The starting design is a 116-residue nanobody that sits against a mostly helical surface of its target, a zinc finger CHC2-type domain-containing protein from Bacteroidetes bacterium 4484_276.

Starting nanobody: QVQLQESGGGLVQAGGSLRLSCVASGRESHVHADVWFRQAPGKERKFVAAIALFELLYAESVKGRFTISRDNAKNTVHLQMNSLKPEDTAVYYCHSYDYPYGVDYWGKGTQVTVSS

Target, possibly one domain of the full protein: MEIKEIKHSLSIETVLQHYNLKPNKNQMINCPFHKDDKPSLKIYPKTNSFNCFGCDTGGDQIEFIQLKEKCNNFIAS

Co-folded model of the target and the binder:
């Protein structure tokens, strides 16, 4: 019952802080899911979501974790 | 997979304190939520406290009395329970959710009994 709400209570800002990613004043970061030397991924705190305008990757804060952990596994190999 | 084991329950007088522990074994990810639930006989399981990544959440009935904490070196989550009341009597369950894998794990529970 409350388990679903607890899982999704995690804010995208907390997720970004965990990965040491700091949005600029326009709520943008360099996308960690494709090679990019300019900020192209927008953070939407009100909906706990993101979208990259460079590679079209997007989703909620849980999907961010899942994508980031997948990328980390590829890099570490 | 992940296995959770609670400990630290027992019988205590009202106004007393207990410290619960939940030890996780087999965990491969450090990106998770840890939750305490409790269930009194004949009642629904209720949320007590959680750490979602590092965000802290408390049920209103326990704020100021209970403190959840995590010791990552020991893969252990604690629930410090102070100013205990008879209404806190329940089986306390540890729950863990691994965000990367989307999987839930449950402990078997530990009994807490608060006498008046």
């Amino acid at each position: 019952m409350e388990i679903k709400e607890i899982k999704h209570s995690l804010s995208i800002e907390t997720v970004l802080q965990h990965y040491n990613l700091k949005p600029n004043k326009n709520q943008m970061i360099n996308c960690p899911f494709h090679k990019d030397d300019k900020p192209s991924l927008k953070i939407y705190p009100k909906t706990n979501s993101f979208n990259c305008f460079g590679c079209d990757t997007g989703g909620d804060q849980i999907e961010f974790i899942q994508l980031k952990e997948k990328c980390n596994n590829f890099i570490a190999s | 997979q992940v296995q959770l084991q609670e400990s630290g329950g027992g019988l205590v007088q009202a106004g007393g304190s207990l410290r619960l522990s939940c030890v996780a074994s087999g965990r491969e990810s450090h990106v998770h939520a840890d939750v305490w639930f409790r269930q009194a006989p004949g009642k629904e399981r209720k949320f007590v406290a959680a750490i979602a990544l590092f965000e802290l959440l408390y049920a209103e009935s326990v704020k100021g009395r209970f403190t959840i904490s995590r010791d990552n070196a020991k893969n252990t989550v604690h629930l410090q329970m102070n100013s205990l009341k008879p209404e806190d009597t329940a089986v306390y369950y540890c729950h863990s959710y691994d965000y990367p894998y989307g999987v839930d794990y449950w402990g078997k529970g530990t009994q807490v009994t608060v006498s008046s």

Residues are numbered sequentially along each chain, without an antibody numbering scheme. Every structure and binding verdict here comes from computation, not experiment.

All three binding loops reach the target. In CDR1, V31 lies against target H18 and I65, and V35 against target I6. In CDR2, L53 and F54 together cover target L10, T14, Q17 and H18, while E55 hydrogen-bonds to target S11 and T14. In CDR3, Y97, Y99 and D104 gather around target K7, and P100 meets target I65 and E69. Framework residues F37, F47 and W106 cover target I3 and I6 between them.

The first variant is V31I+Y97F, and taken as a pair, these mutations are predicted to favor binding. Binder I31, one carbon larger than valine, keeps target H18 and I65 and also reaches E69. Binder F97 rests against target K7 as the tyrosine did, without the hydroxyl. Both changes make the surface more hydrophobic, which may suit the carbon-rich parts of these neighbors, but neither can be credited separately. This variant becomes the running best.

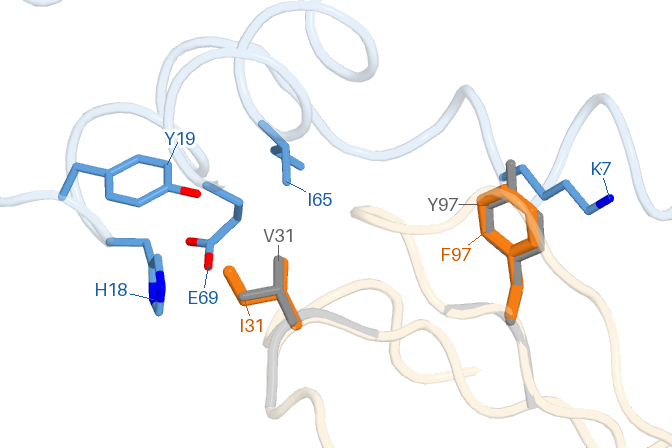
V31I+Y97F, with old side chains in gray, new ones in orange, and target K7, H18, Y19, I65 and E69 in blue. Here and below, any dashes link polar atoms that lie close in one sampled model; only those that persist from model to model count as bonds in the text.

A33L appears in the predictions to improve binding to the target. This CDR1 alanine has no steady contact, whereas leucine reaches target I6 and K7. Binder I31 also picks up target Y19, and binder L57 picks up target M1. Leucine plausibly fills a gap beside the isoleucine and the lysine, whose side chain is hydrocarbon up to its charged tip. A33L is carried forward.

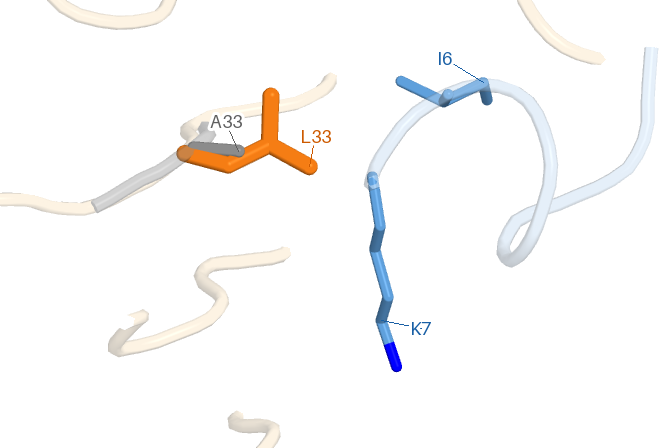
A33L beside target I6 and K7.

What L57F does, basically, is leave predicted binding about as it was. This CDR2 position trades target M1 for S9, and binder Y99 stops packing against target K7. The ring seems to exchange one contact for another without net benefit, so the running best keeps L57.

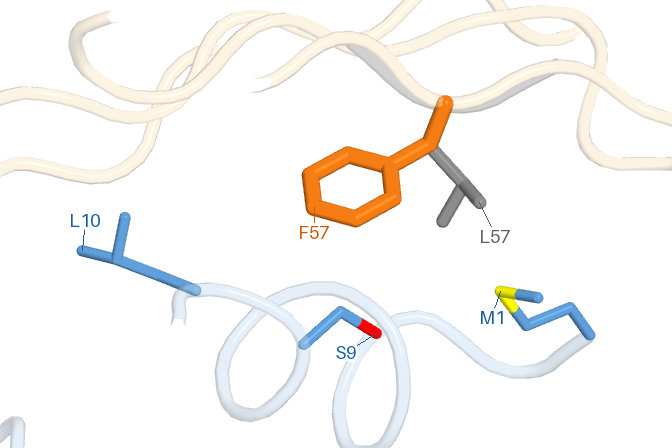
L57F with target M1, S9 and L10.

Against the running best, L53F likely ties on computed binding. Phenylalanine touches the same target residues as leucine: L10, T14 and H18. Elsewhere, packing lapses between binder I31 and target Y19, and between binder Y99 and target K7. The site apparently tolerates a larger hydrophobic group without rewarding it, and L53 stays.

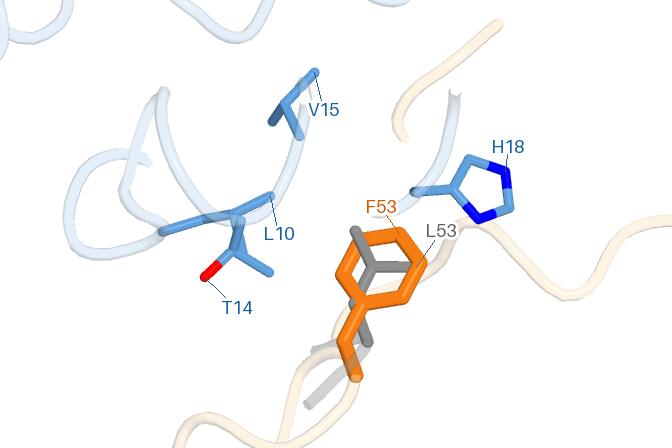
L53F with target L10, T14, V15 and H18.

For E55W, the predicted binding outlook is negative. The binder's glutamate hydrogen-bonds to the backbone of target S11 and to the side chains of S11 and T14. Tryptophan makes none of these bonds and lies against target I6, S9 and L10. Binder L53 and F54 both lose target T14, gaining V15 and H18 respectively. A carboxylate can accept several hydrogen bonds at once, and the new nonpolar contacts probably cannot repay their loss. E55 is retained.

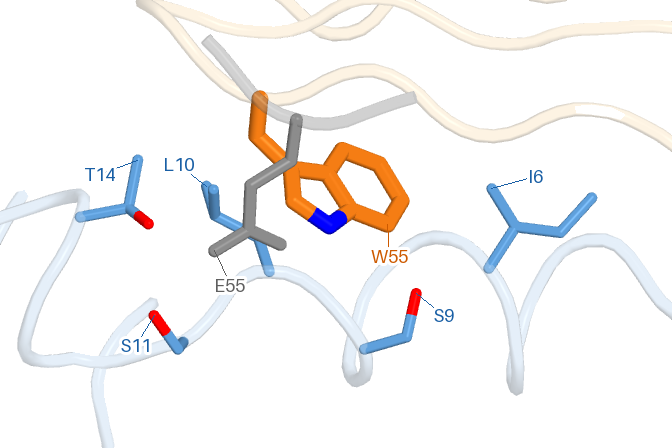
E55W with target I6, S9, L10, S11 and T14.

For the L33F variant, the modelled strength of binding shrinks sharply. Phenylalanine still touches target I6 and K7, so the contacts alone do not explain the drop. One possibility is that a broad, rigid ring fits poorly in a space that accommodates leucine. Touching the same neighbors does not guarantee fitting them equally well. The running best keeps L33.

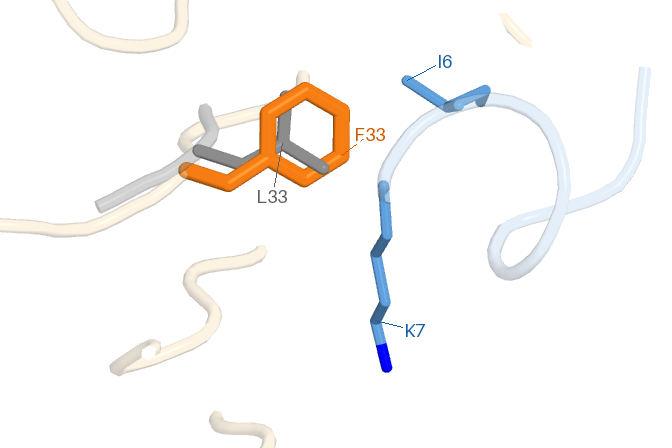
L33F beside target I6 and K7.

Taken on its own, L33P is predicted to disfavor binding strongly. The variant cannot be placed reliably on the target, so there are no new contacts to interpret. Proline lacks leucine's reach toward target I6 and K7. It also constrains the backbone and removes an amide hydrogen, which could distort CDR1. The mutation is dropped.

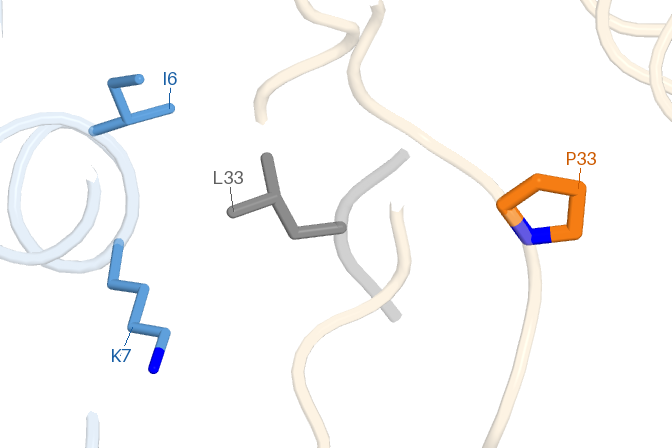
L33P laid onto the earlier design's pose, with target I6 and K7.

L53F+Y99S appears to impair computed binding severely. Binder Y99 spans target K7, L10, I62 and I65, hydrogen-bonds to the backbone of K7, and uses its own backbone to bond with target Q66. Serine only grazes target I65, Q66 and E69. Binder F53 keeps target L10 but trades T14 and H18 for I62 and I65. Binder F54 gains contacts, while binder I31 loses target H18 and Y19, and binder F37 loses target I6. Since L53F alone is about neutral, suspicion falls on Y99S, although the two may interact. Neither is kept.

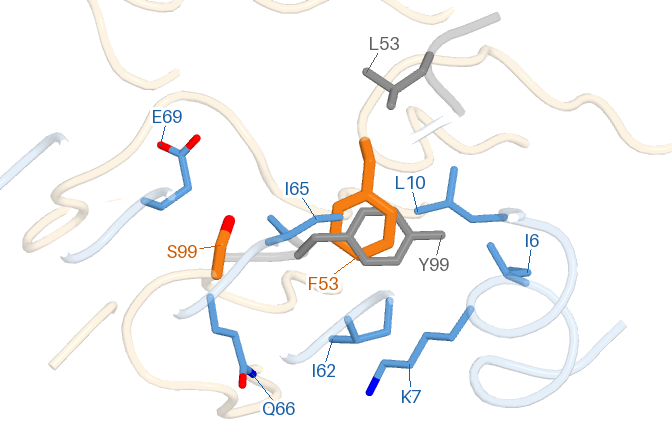
L53F+Y99S with target I6, K7, L10, I62, I65, Q66 and E69.

What Y99G does is reduce predicted binding by a large margin. Glycine only brushes target I62, I65 and Q66, and the tyrosine's hydrogen bonds disappear. Binder F97 gains target I62, but binder E55 loses target L10 and its bonds to S11. This single mutation isolates position 99 and suggests that the tyrosine is an anchor, bridging two parts of the target and helping CDR2 stay seated. Y99 stays.

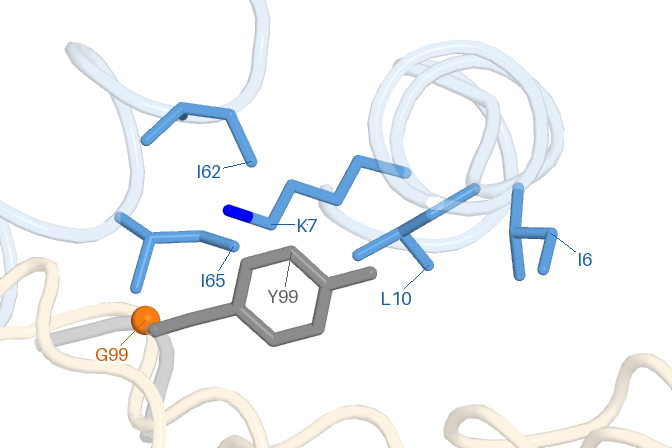
Y99G with target I6, K7, L10, I62 and I65.

Against the running best, G102Y is expected to roughly tie on binding. This CDR3 glycine is only just in reach of target Q66, while tyrosine settles against target I62. The added contact brings no clear gain, perhaps because it is offset by the loss of glycine's backbone freedom. The running best is unchanged.

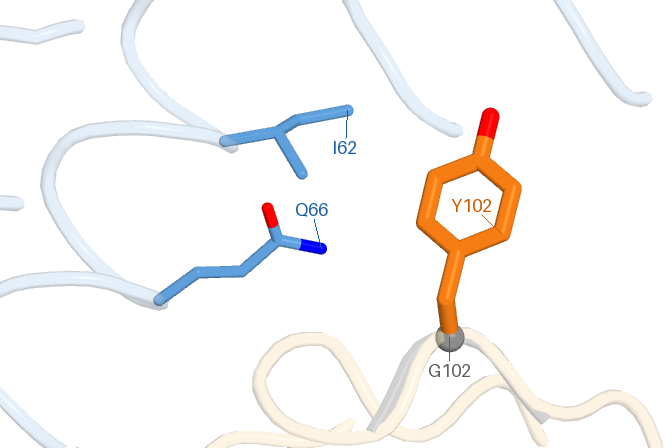
G102Y with target I62 and Q66.

The computed binding outlook for L53S+Y99I is strongly negative. Binder S53 gives up target L10 and H18 and hardly reaches T14, and neighboring F54 loses target Q17. Binder I99 retains target I62 and I65 and the backbone bond to Q66, but loses K7 and L10. Isoleucine thus covers only one side of the site that tyrosine spans. Both mutations remove contacts, so the cost cannot be divided between them, and both are discarded.

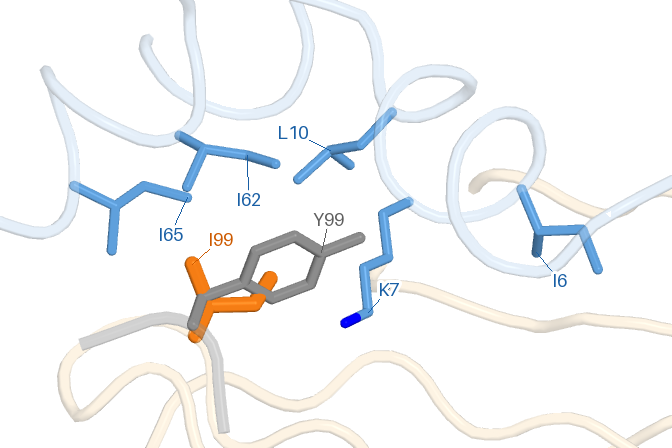
Y99I with target I6, K7, L10, I62 and I65.

For the F97M variant, predicted binding strength shrinks. Methionine still touches target K7, but the salt bridge between that lysine and binder D104 disappears. A flat ring may hold the lysine in position for the aspartate better than a flexible chain can. That fits the bridge being present with either tyrosine or phenylalanine at binder position 97. F97 remains.

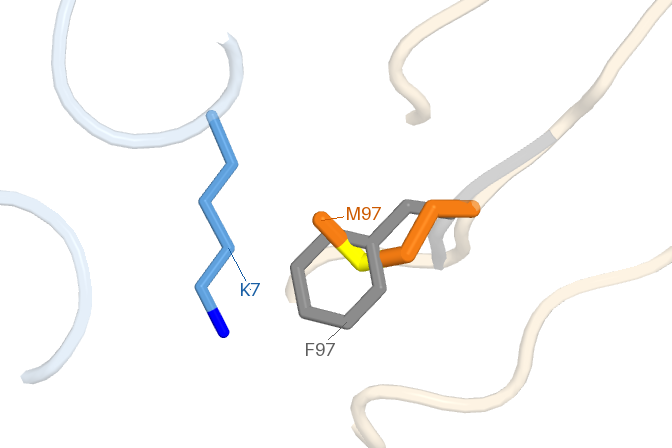
F97M beside target K7.

Taken on its own, P100A appears to favor binding in the models. Alanine keeps target E69 but loses I65, and binder L53 loses target L10. These contacts do not explain the gain. Releasing proline's backbone constraint might let CDR3 settle more comfortably around the adjacent Y99, though that is conjecture. P100A joins the running best.

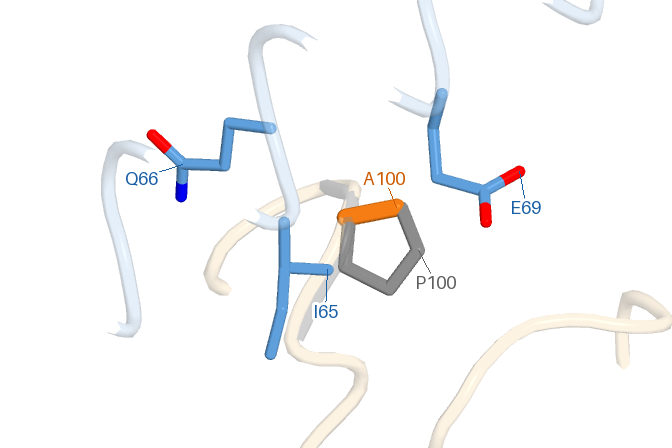
P100A with target I65, Q66 and E69.

I31S+L57F is predicted to impair binding to the target. Binder I31 lies against target H18, Y19 and I65, and serine replaces that packing with hydrogen bonds to H18 and E69. Binder F57 again swaps target M1 for S9. Nearby, binder L53 and F54 gain contacts, while E55 loses target L10. L57F was about neutral on the previous running best, making serine the likelier cause. New hydrogen bonds must compete with those the same groups make to water, so they need not outweigh lost packing. The pair is not carried forward.

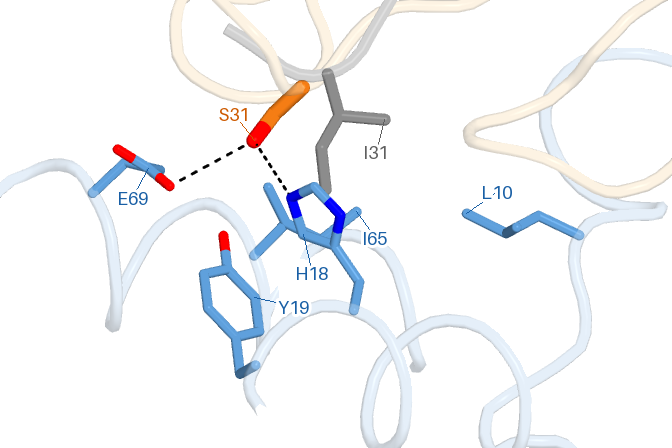
I31S with target L10, H18, Y19, I65 and E69.

What I31M does, basically, is reduce expected binding. Methionine keeps target H18 and I65 and exchanges Y19 for E69. Binder L53 regains target L10, while binder Y99 stops packing against target K7. Similar losses accompany the neutral L53F, so they are an incomplete explanation. Isoleucine's compact, branched shape may simply cost less to fix in place than methionine's flexible chain. I31 stays.

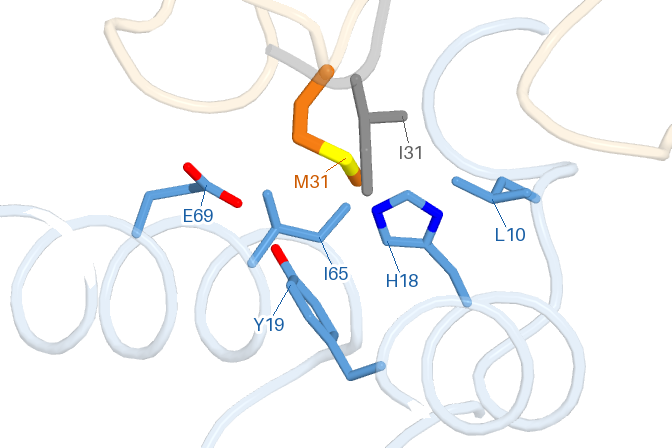
I31M with target L10, H18, Y19, I65 and E69.

Against the running best, L53I+D104L likely loses on modelled binding. Binder I53 touches target T14 and H18 just as leucine does. Binder L104 cannot form the salt bridge to target K7 and lies against target I3, which also gains binder V35 and loses binder H95. The missing charge pair is a plausible cause, echoing F97M, but neither mutation is tested alone. Both are left behind.

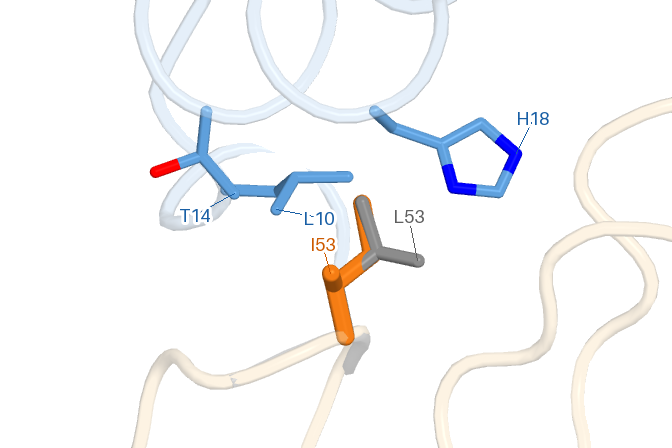
L53I with target L10, T14 and H18.

For I31H+A52I, the predicted binding outlook is strongly negative. Binder H31 keeps target H18, Y19 and I65, adds E69, and hydrogen-bonds to H18 and E69. Binder I52 touches target L10 as alanine does, and binder L53 regains that residue. Binder E55, however, loses target L10 and its hydrogen bonds to S11. Extra bulk at position 52 may displace E55, or burying a polar histidine may be costly, and this variant cannot distinguish the two. The running best stands.

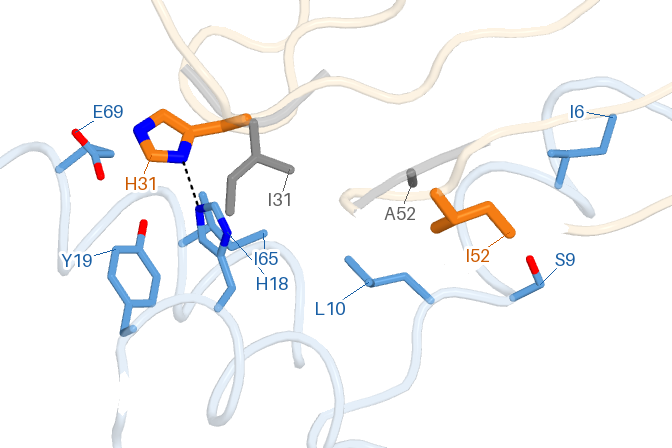
I31H+A52I with target I6, S9, L10, H18, Y19, I65 and E69.

The best design overall is V31I+A33L+Y97F+P100A. It is predicted to bind far better than the starting nanobody, and its interface is modelled with confidence.

Final nanobody: QVQLQESGGGLVQAGGSLRLSCVASGRESHIHLDVWFRQAPGKERKFVAAIALFELLYAESVKGRFTISRDNAKNTVHLQMNSLKPEDTAVYYCHSFDYAYGVDYWGKGTQVTVSS

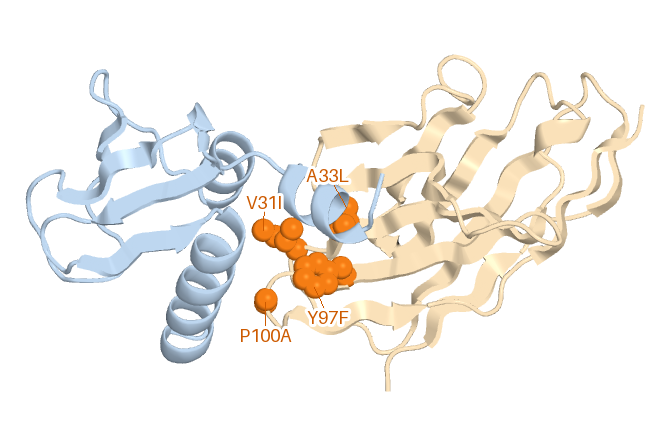
The whole final complex, with the target in pale blue, the binder in pale orange, and the side chains changed by V31I+A33L+Y97F+P100A as orange spheres.

The predictions favor a binder that covers this target with well-fitted hydrophobic side chains while preserving a few specific polar bonds. Tyrosine at binder position 99 spans target K7, L10, I62 and I65. Glutamate at 55 bonds to target S11 and T14. An aromatic ring at 97 and aspartate at 104 appear to work together on target K7. Leucine is the best residue tried at 33, beside target I6 and K7, and isoleucine suits 31, against target H18, Y19 and I65. Alanine is preferred to proline at 100, while binder V35, F37 and F47 continue to cover target I6.

The predictions give no clear reward for aromatic rings at binder positions 53, 57 or 102. They argue against shrinking Y99, placing phenylalanine or proline at 33, or using methionine at 31 or 97. Polar residues at 31 also fare poorly, though they are tested only in pairs. Changes that break the bonds from binder E55 to target S11, or from binder D104 to target K7, consistently come with weaker predicted binding, even when they add contacts elsewhere.